Interviewer: How can an antibody grip a site where exposed hydrophobic side chains lie among acidic ones? Our target is a DUF4286 domain-containing protein from Flavobacteriales.

Target: MILYNTTFVVEEKIHDEWFEWLKEEHINDYLKSNCFIGARLGKITSHIEPGAVSYSLQFFSNNELTLDQFKNNFLAEIQQKSLQKYGTQVLAFTSEMDHIGDFS

Starting Fv: VH: QVQLVQSGAEVKKPGSSVKVSCKASGYFSDKFRVSWVRQAPGQGLEYLGIIIARYDFANYNEKFKGRVTITADKSTSTAYMELSSLRSEDTAVYYCARSEGRTEGSRDDSLVWGQGTMVTVSS VL: DVVMTQSPLSLPVTLGQPASISCRSSQSLVGSDGRTLLYWFQQRPGQSPRRLIYEASNRDSGVPDRFSGSGSGTDFTLKISRVEAEDVGVYYCMQYDFFRYTFGQGTKLEIK

Predicted complex (target, then binder):
């Protein structure tokens, strides 16, 4: 399982509008691709950029092939929607992680 | 003390471009950010933009309508500011300033200024 | 966006007397984390600016204790308890918000 993480750094002034759009449209655009089996959203509360609110949004993909299909066929359109609507008021930084295990 | 060393003074004709460099001693981290500020003779400080090396991201003051471009070369610890379509009102001292990724003062993240670069725009 | 307004713009002061500089922002400078991103700079004649105060009230390293910052929300003050000859210069307030700086107009401090 591969974690496809996006860290968002969002201008405070547009946060409430952006967050509603994130939940109601943007997350669903990822899930409609059928390349992810789920998602996790967390608010980042430490080391915050001044004037910003930050989030980590992680999508779970079964394997590298499925994630590559997402990146090749869906990602550009999804990123373009965000750029058109919010421009530089929302910064997004992606990272990919292999899931190693859960411990308790 | 970190030092920022800027390129030398320039005299330019209206309509041309200028590119000012800003080299940092000990600037090896992608967490560094460099801001550019100018000061016309007898006037106050005016913000031009910032580059965040970690994100490869630049943000600009909208007043310049795309005339300013800010870049960085991490391998040489040098930031650049280019201002195009120069006018006489662009005559100013141009400063670079650096911080350690955040502007909060709980650490050694003071805003360090370069010595300034005089750019004169005249026909 | 944010407008920073300083007063007075010119401040003649007698040596040894106090000085006070006001800065007002068009909107609150308190971030969601409770920090107030207001800064004071000193620019001596012929020199680059130097930071004096960070986050409204904290003195930078090496800044004499005769300098103090106060205020919150939209109204801020820089005070010099006893003006010395070396304090001549222009003082700027500045705010930082989401990768952008905005300066006040500056206050020129001169000795009478």

Designer: It has to cover the greasy surface while accommodating the charges. All structures and binding effects here are a prediction model's presumably reasonable guesses, not measurements. Numbering is sequential along each chain; binder residues are marked heavy or light, and the rest are the target's.

Interviewer: What comes of light F98S + light F99K, in CDR-L3?

Designer: A much poorer predicted binder, with no reliable pose. In the starting design, light F98 nestles against V9, V10, E11, G51, A52 and Q89, while light F99 meets E49 and L91. Losing both rings probably removes central packing.

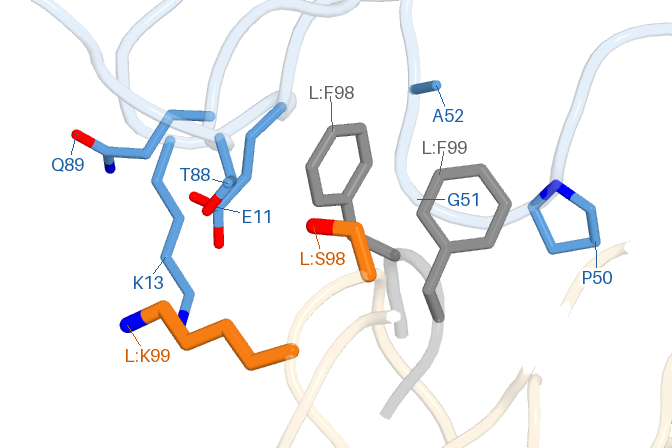
Light F98S + light F99K overlaid on the earlier pose near E11, P50 and Q89, with old side chains gray, new ones orange and target residues blue. Here and below, any dashes link polar atoms that lie close in one sampled model; some don't hold up in repeat predictions, and the text doesn't count them.

Interviewer: And light F98S alone?

Designer: Again far less likely to bind, by the model, which cannot place it convincingly. Serine could still make the backbone hydrogen bond to P50, so the missing ring seems responsible. The starting design stands.

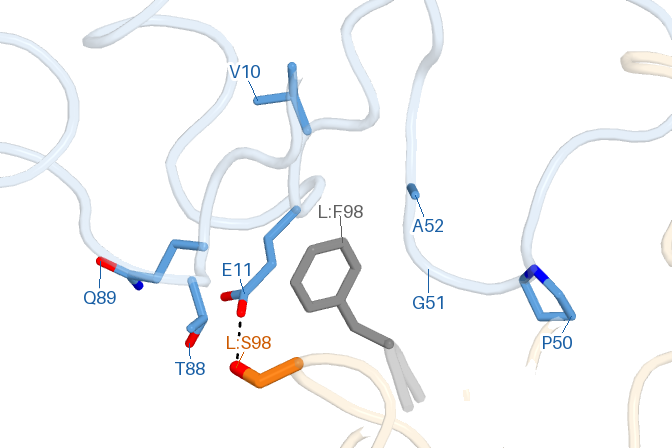
Light F98S beside V10, E11, A52 and Q89.

Interviewer: What about light D97Y, next door?

Designer: It is a better predicted binder and becomes the incumbent, the design to build on. Aspartate holds negative charge near E11 and E12. Tyrosine removes that likely repulsion, hydrogen-bonds to E11 and the K13 backbone, and rests against G51.

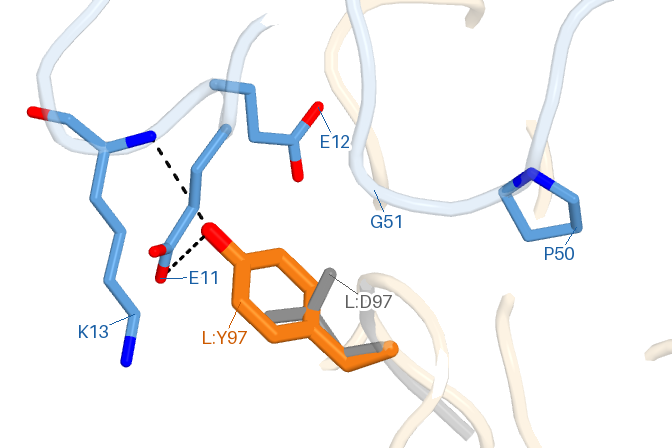
Light D97Y near E11, E12 and K13.

Interviewer: How does heavy I52V + light S32R fare?

Designer: Predicted affinity is about level, so the incumbent stays. In CDR-L1, light R32 keeps the backbone hydrogen bond to E12, reaches H15 and forms a salt bridge with D16, without evident benefit. Heavy position 52 makes no lasting contact either way.

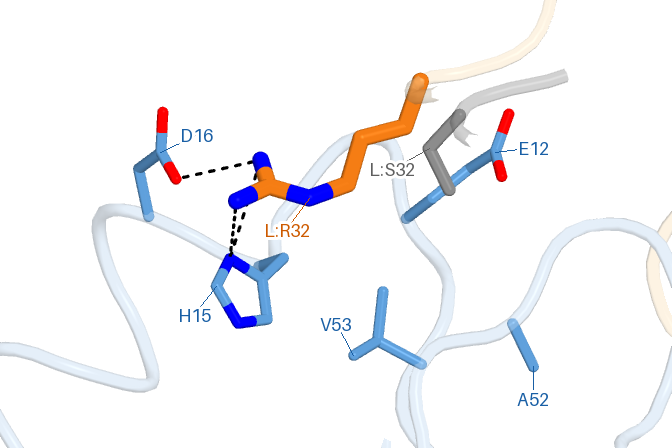
Light S32R with E12, H15 and D16.

Interviewer: Light G31V + light S32L + light Y97D + light F98R?

Designer: Expected to reduce affinity sharply, leaving no dependable pose. The acid returns at light 97 and the light F98 ring disappears, both unfavorable in earlier rounds. The replacements near E12 cannot be judged separately.

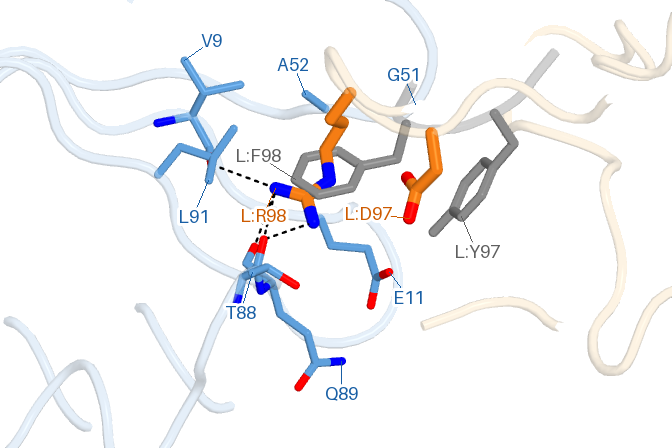
Light F98R + light Y97D near V9, E11 and Q89.

Interviewer: And heavy A53L + heavy G101M + light S32R + light L37Y?

Designer: That is expected to enhance affinity, and all are kept. Heavy M101 in CDR-H3 lies along H47, I48 and E49, where glycine offers no persistent contact. Light R32 again reaches D16, light Y37 still covers P50, and heavy L53 stays off the target, though heavy R54 now engages H47. Broader loop coverage may help, but no replacement is isolated.

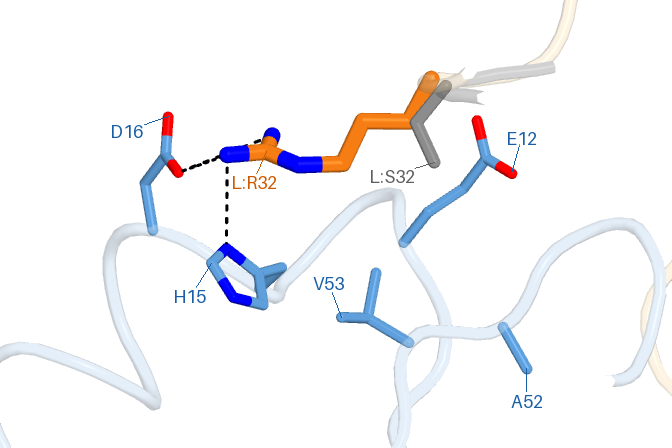
Light S32R beside E12, H15 and D16.

Interviewer: What does heavy T103S + light D33E give?

Designer: A better predicted binder and a new incumbent. Heavy S103 touches S46 as threonine does, and light position 33 remains unengaged. Any benefit looks indirect: heavy Y55 gains T7, and light Y37 hydrogen-bonds to E12.

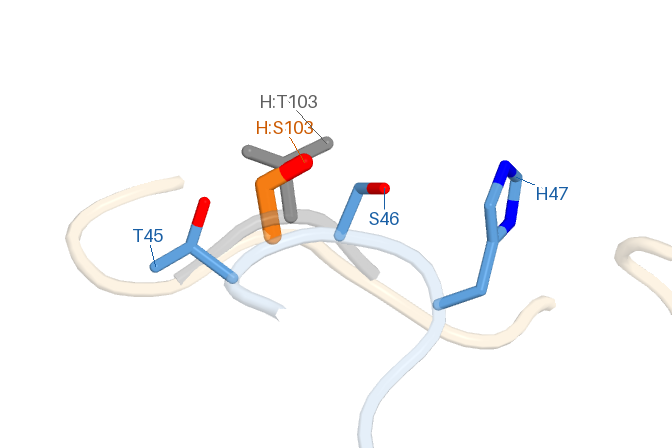
Heavy T103S near T45, S46 and H47.

Interviewer: Heavy Y55N + light Y96F?

Designer: Less likely to bind, by the model, and dropped. In CDR-H2, asparagine keeps F93 but loses T7 and V9. Light F96 lacks the hydroxyl that bonds to E49. Either loss could matter.

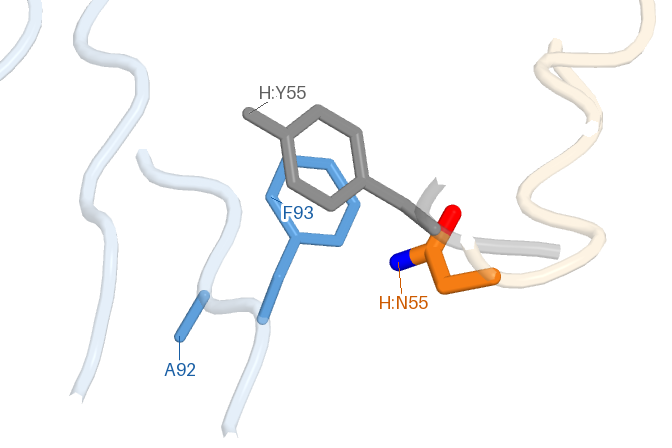
Heavy Y55N near A92 and F93, with the old binder overlaid on the new pose.

Interviewer: How about heavy R54F + light R32K?

Designer: Expected affinity hardly moves, and neither is adopted. Phenylalanine leans on H47 without arginine's hydrogen bond; lysine loses H15 but preserves the D16 salt bridge. The retained contacts may suffice.

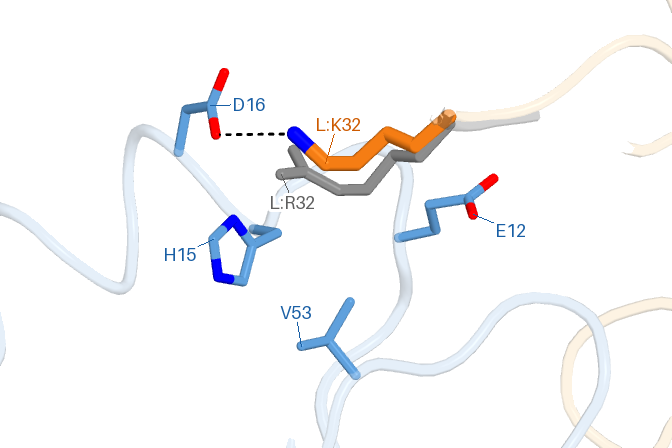
Light R32K with E12, H15 and D16.

Interviewer: Heavy R33A + heavy F57L + light Y97N + light F98V?

Designer: This round gives a much poorer predicted binder, with no trustworthy pose. It removes heavy R33's salt bridge to E49, heavy F57's ring over L91 and F93, and both light-chain rings around E11. Shrinking light F98 is a plausible contributor, given the serine result.

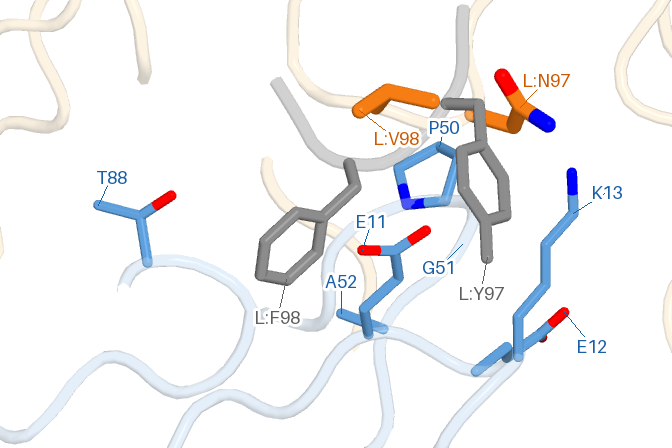
Light F98V + light Y97N overlaid on the earlier pose near E11, K13 and A52.

Interviewer: And heavy R54P + heavy Y55F + light Y97D + light F99Y?

Designer: Far less likely to bind, by the model. Heavy P54 abandons H47, heavy F55 retains only F93, and light D97 puts a negative charge beside E11. Light Y99 keeps its predecessor's contacts, so suspicion falls on the others.

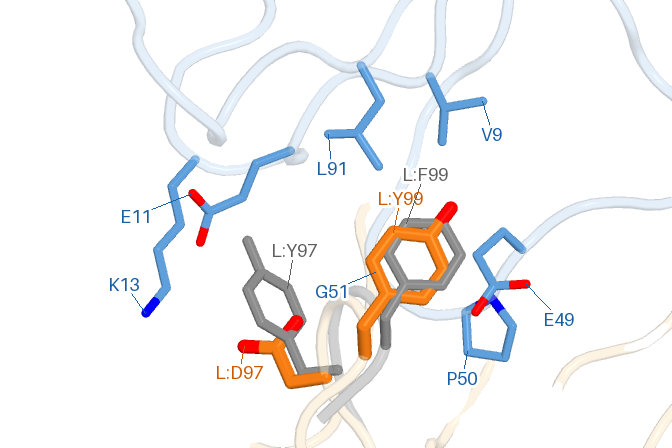
Light Y97D + light F99Y near E11, E49 and L91.

Interviewer: What happens with heavy K31D + heavy R54I?

Designer: Predicted binding is comparable, so the incumbent holds. Heavy I54 touches H47 without hydrogen-bonding, while heavy D31 supplies such a bond where lysine only grazes. The exchange may balance out.

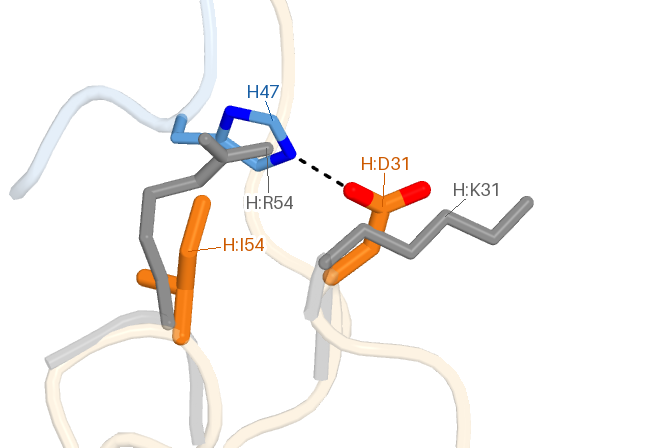
Heavy R54I + heavy K31D around H47.

Interviewer: Heavy F57M + light Q27D?

Designer: About as likely to bind, by the model, and not retained. Methionine covers L91 and F93 too, suggesting hydrophobic bulk is enough there. Light D27 loses glutamine's hydrogen bond to K13.

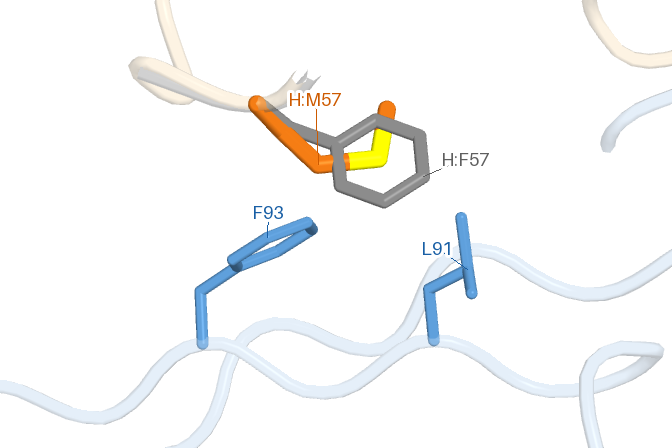
Heavy F57M beside L91 and F93.

Interviewer: And heavy R33T + heavy R107K + light V30L + light R100T?

Designer: The set is expected to enhance affinity and carries forward. Yet heavy T33, in CDR-H1, gives up the E49 salt bridge, and the others never steadily touch the target. Light Y96 gains packing against E49, but the contacts do not clearly explain this result.

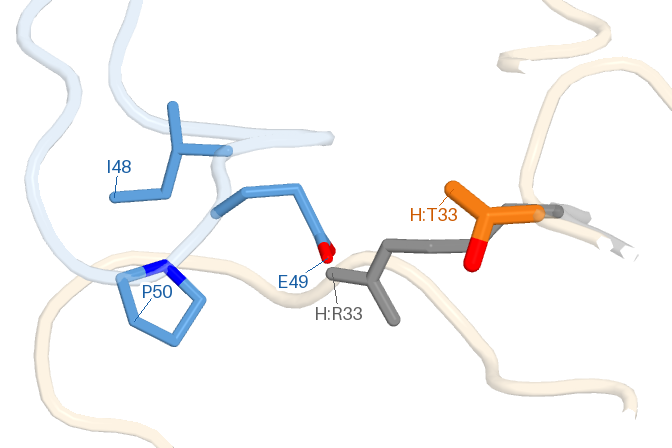
Heavy R33T near I48, E49 and P50.

Interviewer: What about heavy K31S + heavy S103D?

Designer: Predicted affinity is essentially unchanged, and the incumbent remains. Heavy position 31 still only brushes H47, and heavy D103 turns a glancing contact with S46 into packing. Both seem peripheral.

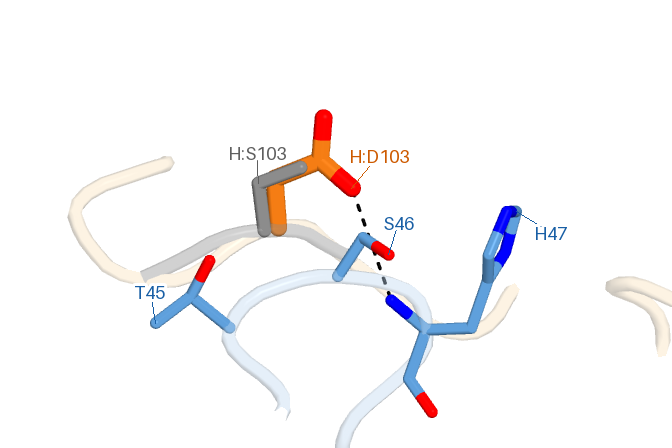
Heavy S103D beside T45, S46 and H47.

Interviewer: Heavy D109G + light Y101K?

Designer: More likely to bind, by the model, and adopted. Neither position holds the target before or after, though light F99 gains a backbone hydrogen bond to E49. Loop adjustment or added net positive charge might suit this acidic site, but that is conjecture.

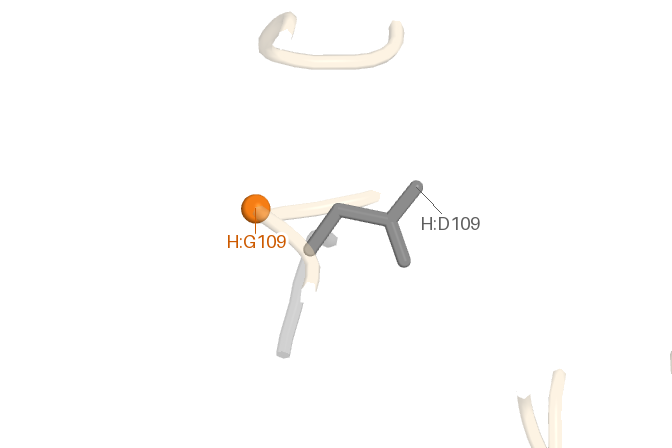
Heavy D109G, with no target residue close enough to draw.

Interviewer: Which design comes out on top?

Designer: That one, a far better predicted binder than the start: VH: QVQLVQSGAEVKKPGSSVKVSCKASGYFSDKFTVSWVRQAPGQGLEYLGIIILRYDFANYNEKFKGRVTITADKSTSTAYMELSSLRSEDTAVYYCARSEMRSEGSKDGSLVWGQGTMVTVSS VL: DVVMTQSPLSLPVTLGQPASISCRSSQSLLGREGRTYLYWFQQRPGQSPRRLIYEASNRDSGVPDRFSGSGSGTDFTLKISRVEAEDVGVYYCMQYYFFTKTFGQGTKLEIK

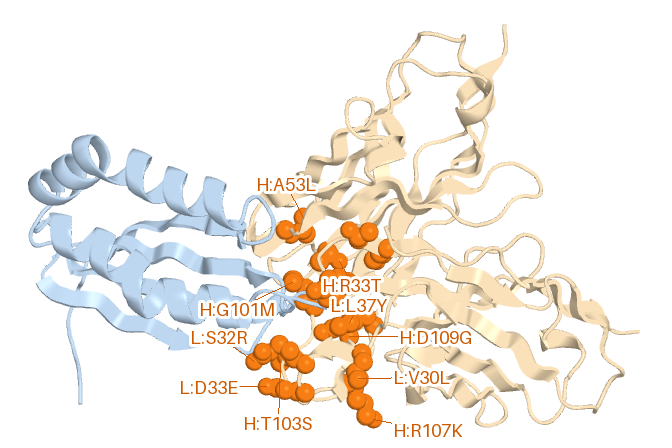
The final complex, target pale blue and binder pale orange, with changed side chains as orange spheres.

Interviewer: So what does this target want?

Designer: The predictions favor an aromatic CDR-L3: light F98 against V9 and A52, light Y97 bonding to E11, and light Y96 and light F99 at E49. Around it, they favor heavy Y55 across T7, V9 and F93, and accept either phenylalanine or methionine at heavy 57. The best design also has a cation at light 32 facing D16, light Y37 at E12, and heavy M101 along H47 to E49, though these arrive together. Avoid shrinking light F98 or placing an acid at light 97, and do not assume every salt bridge improves predicted affinity.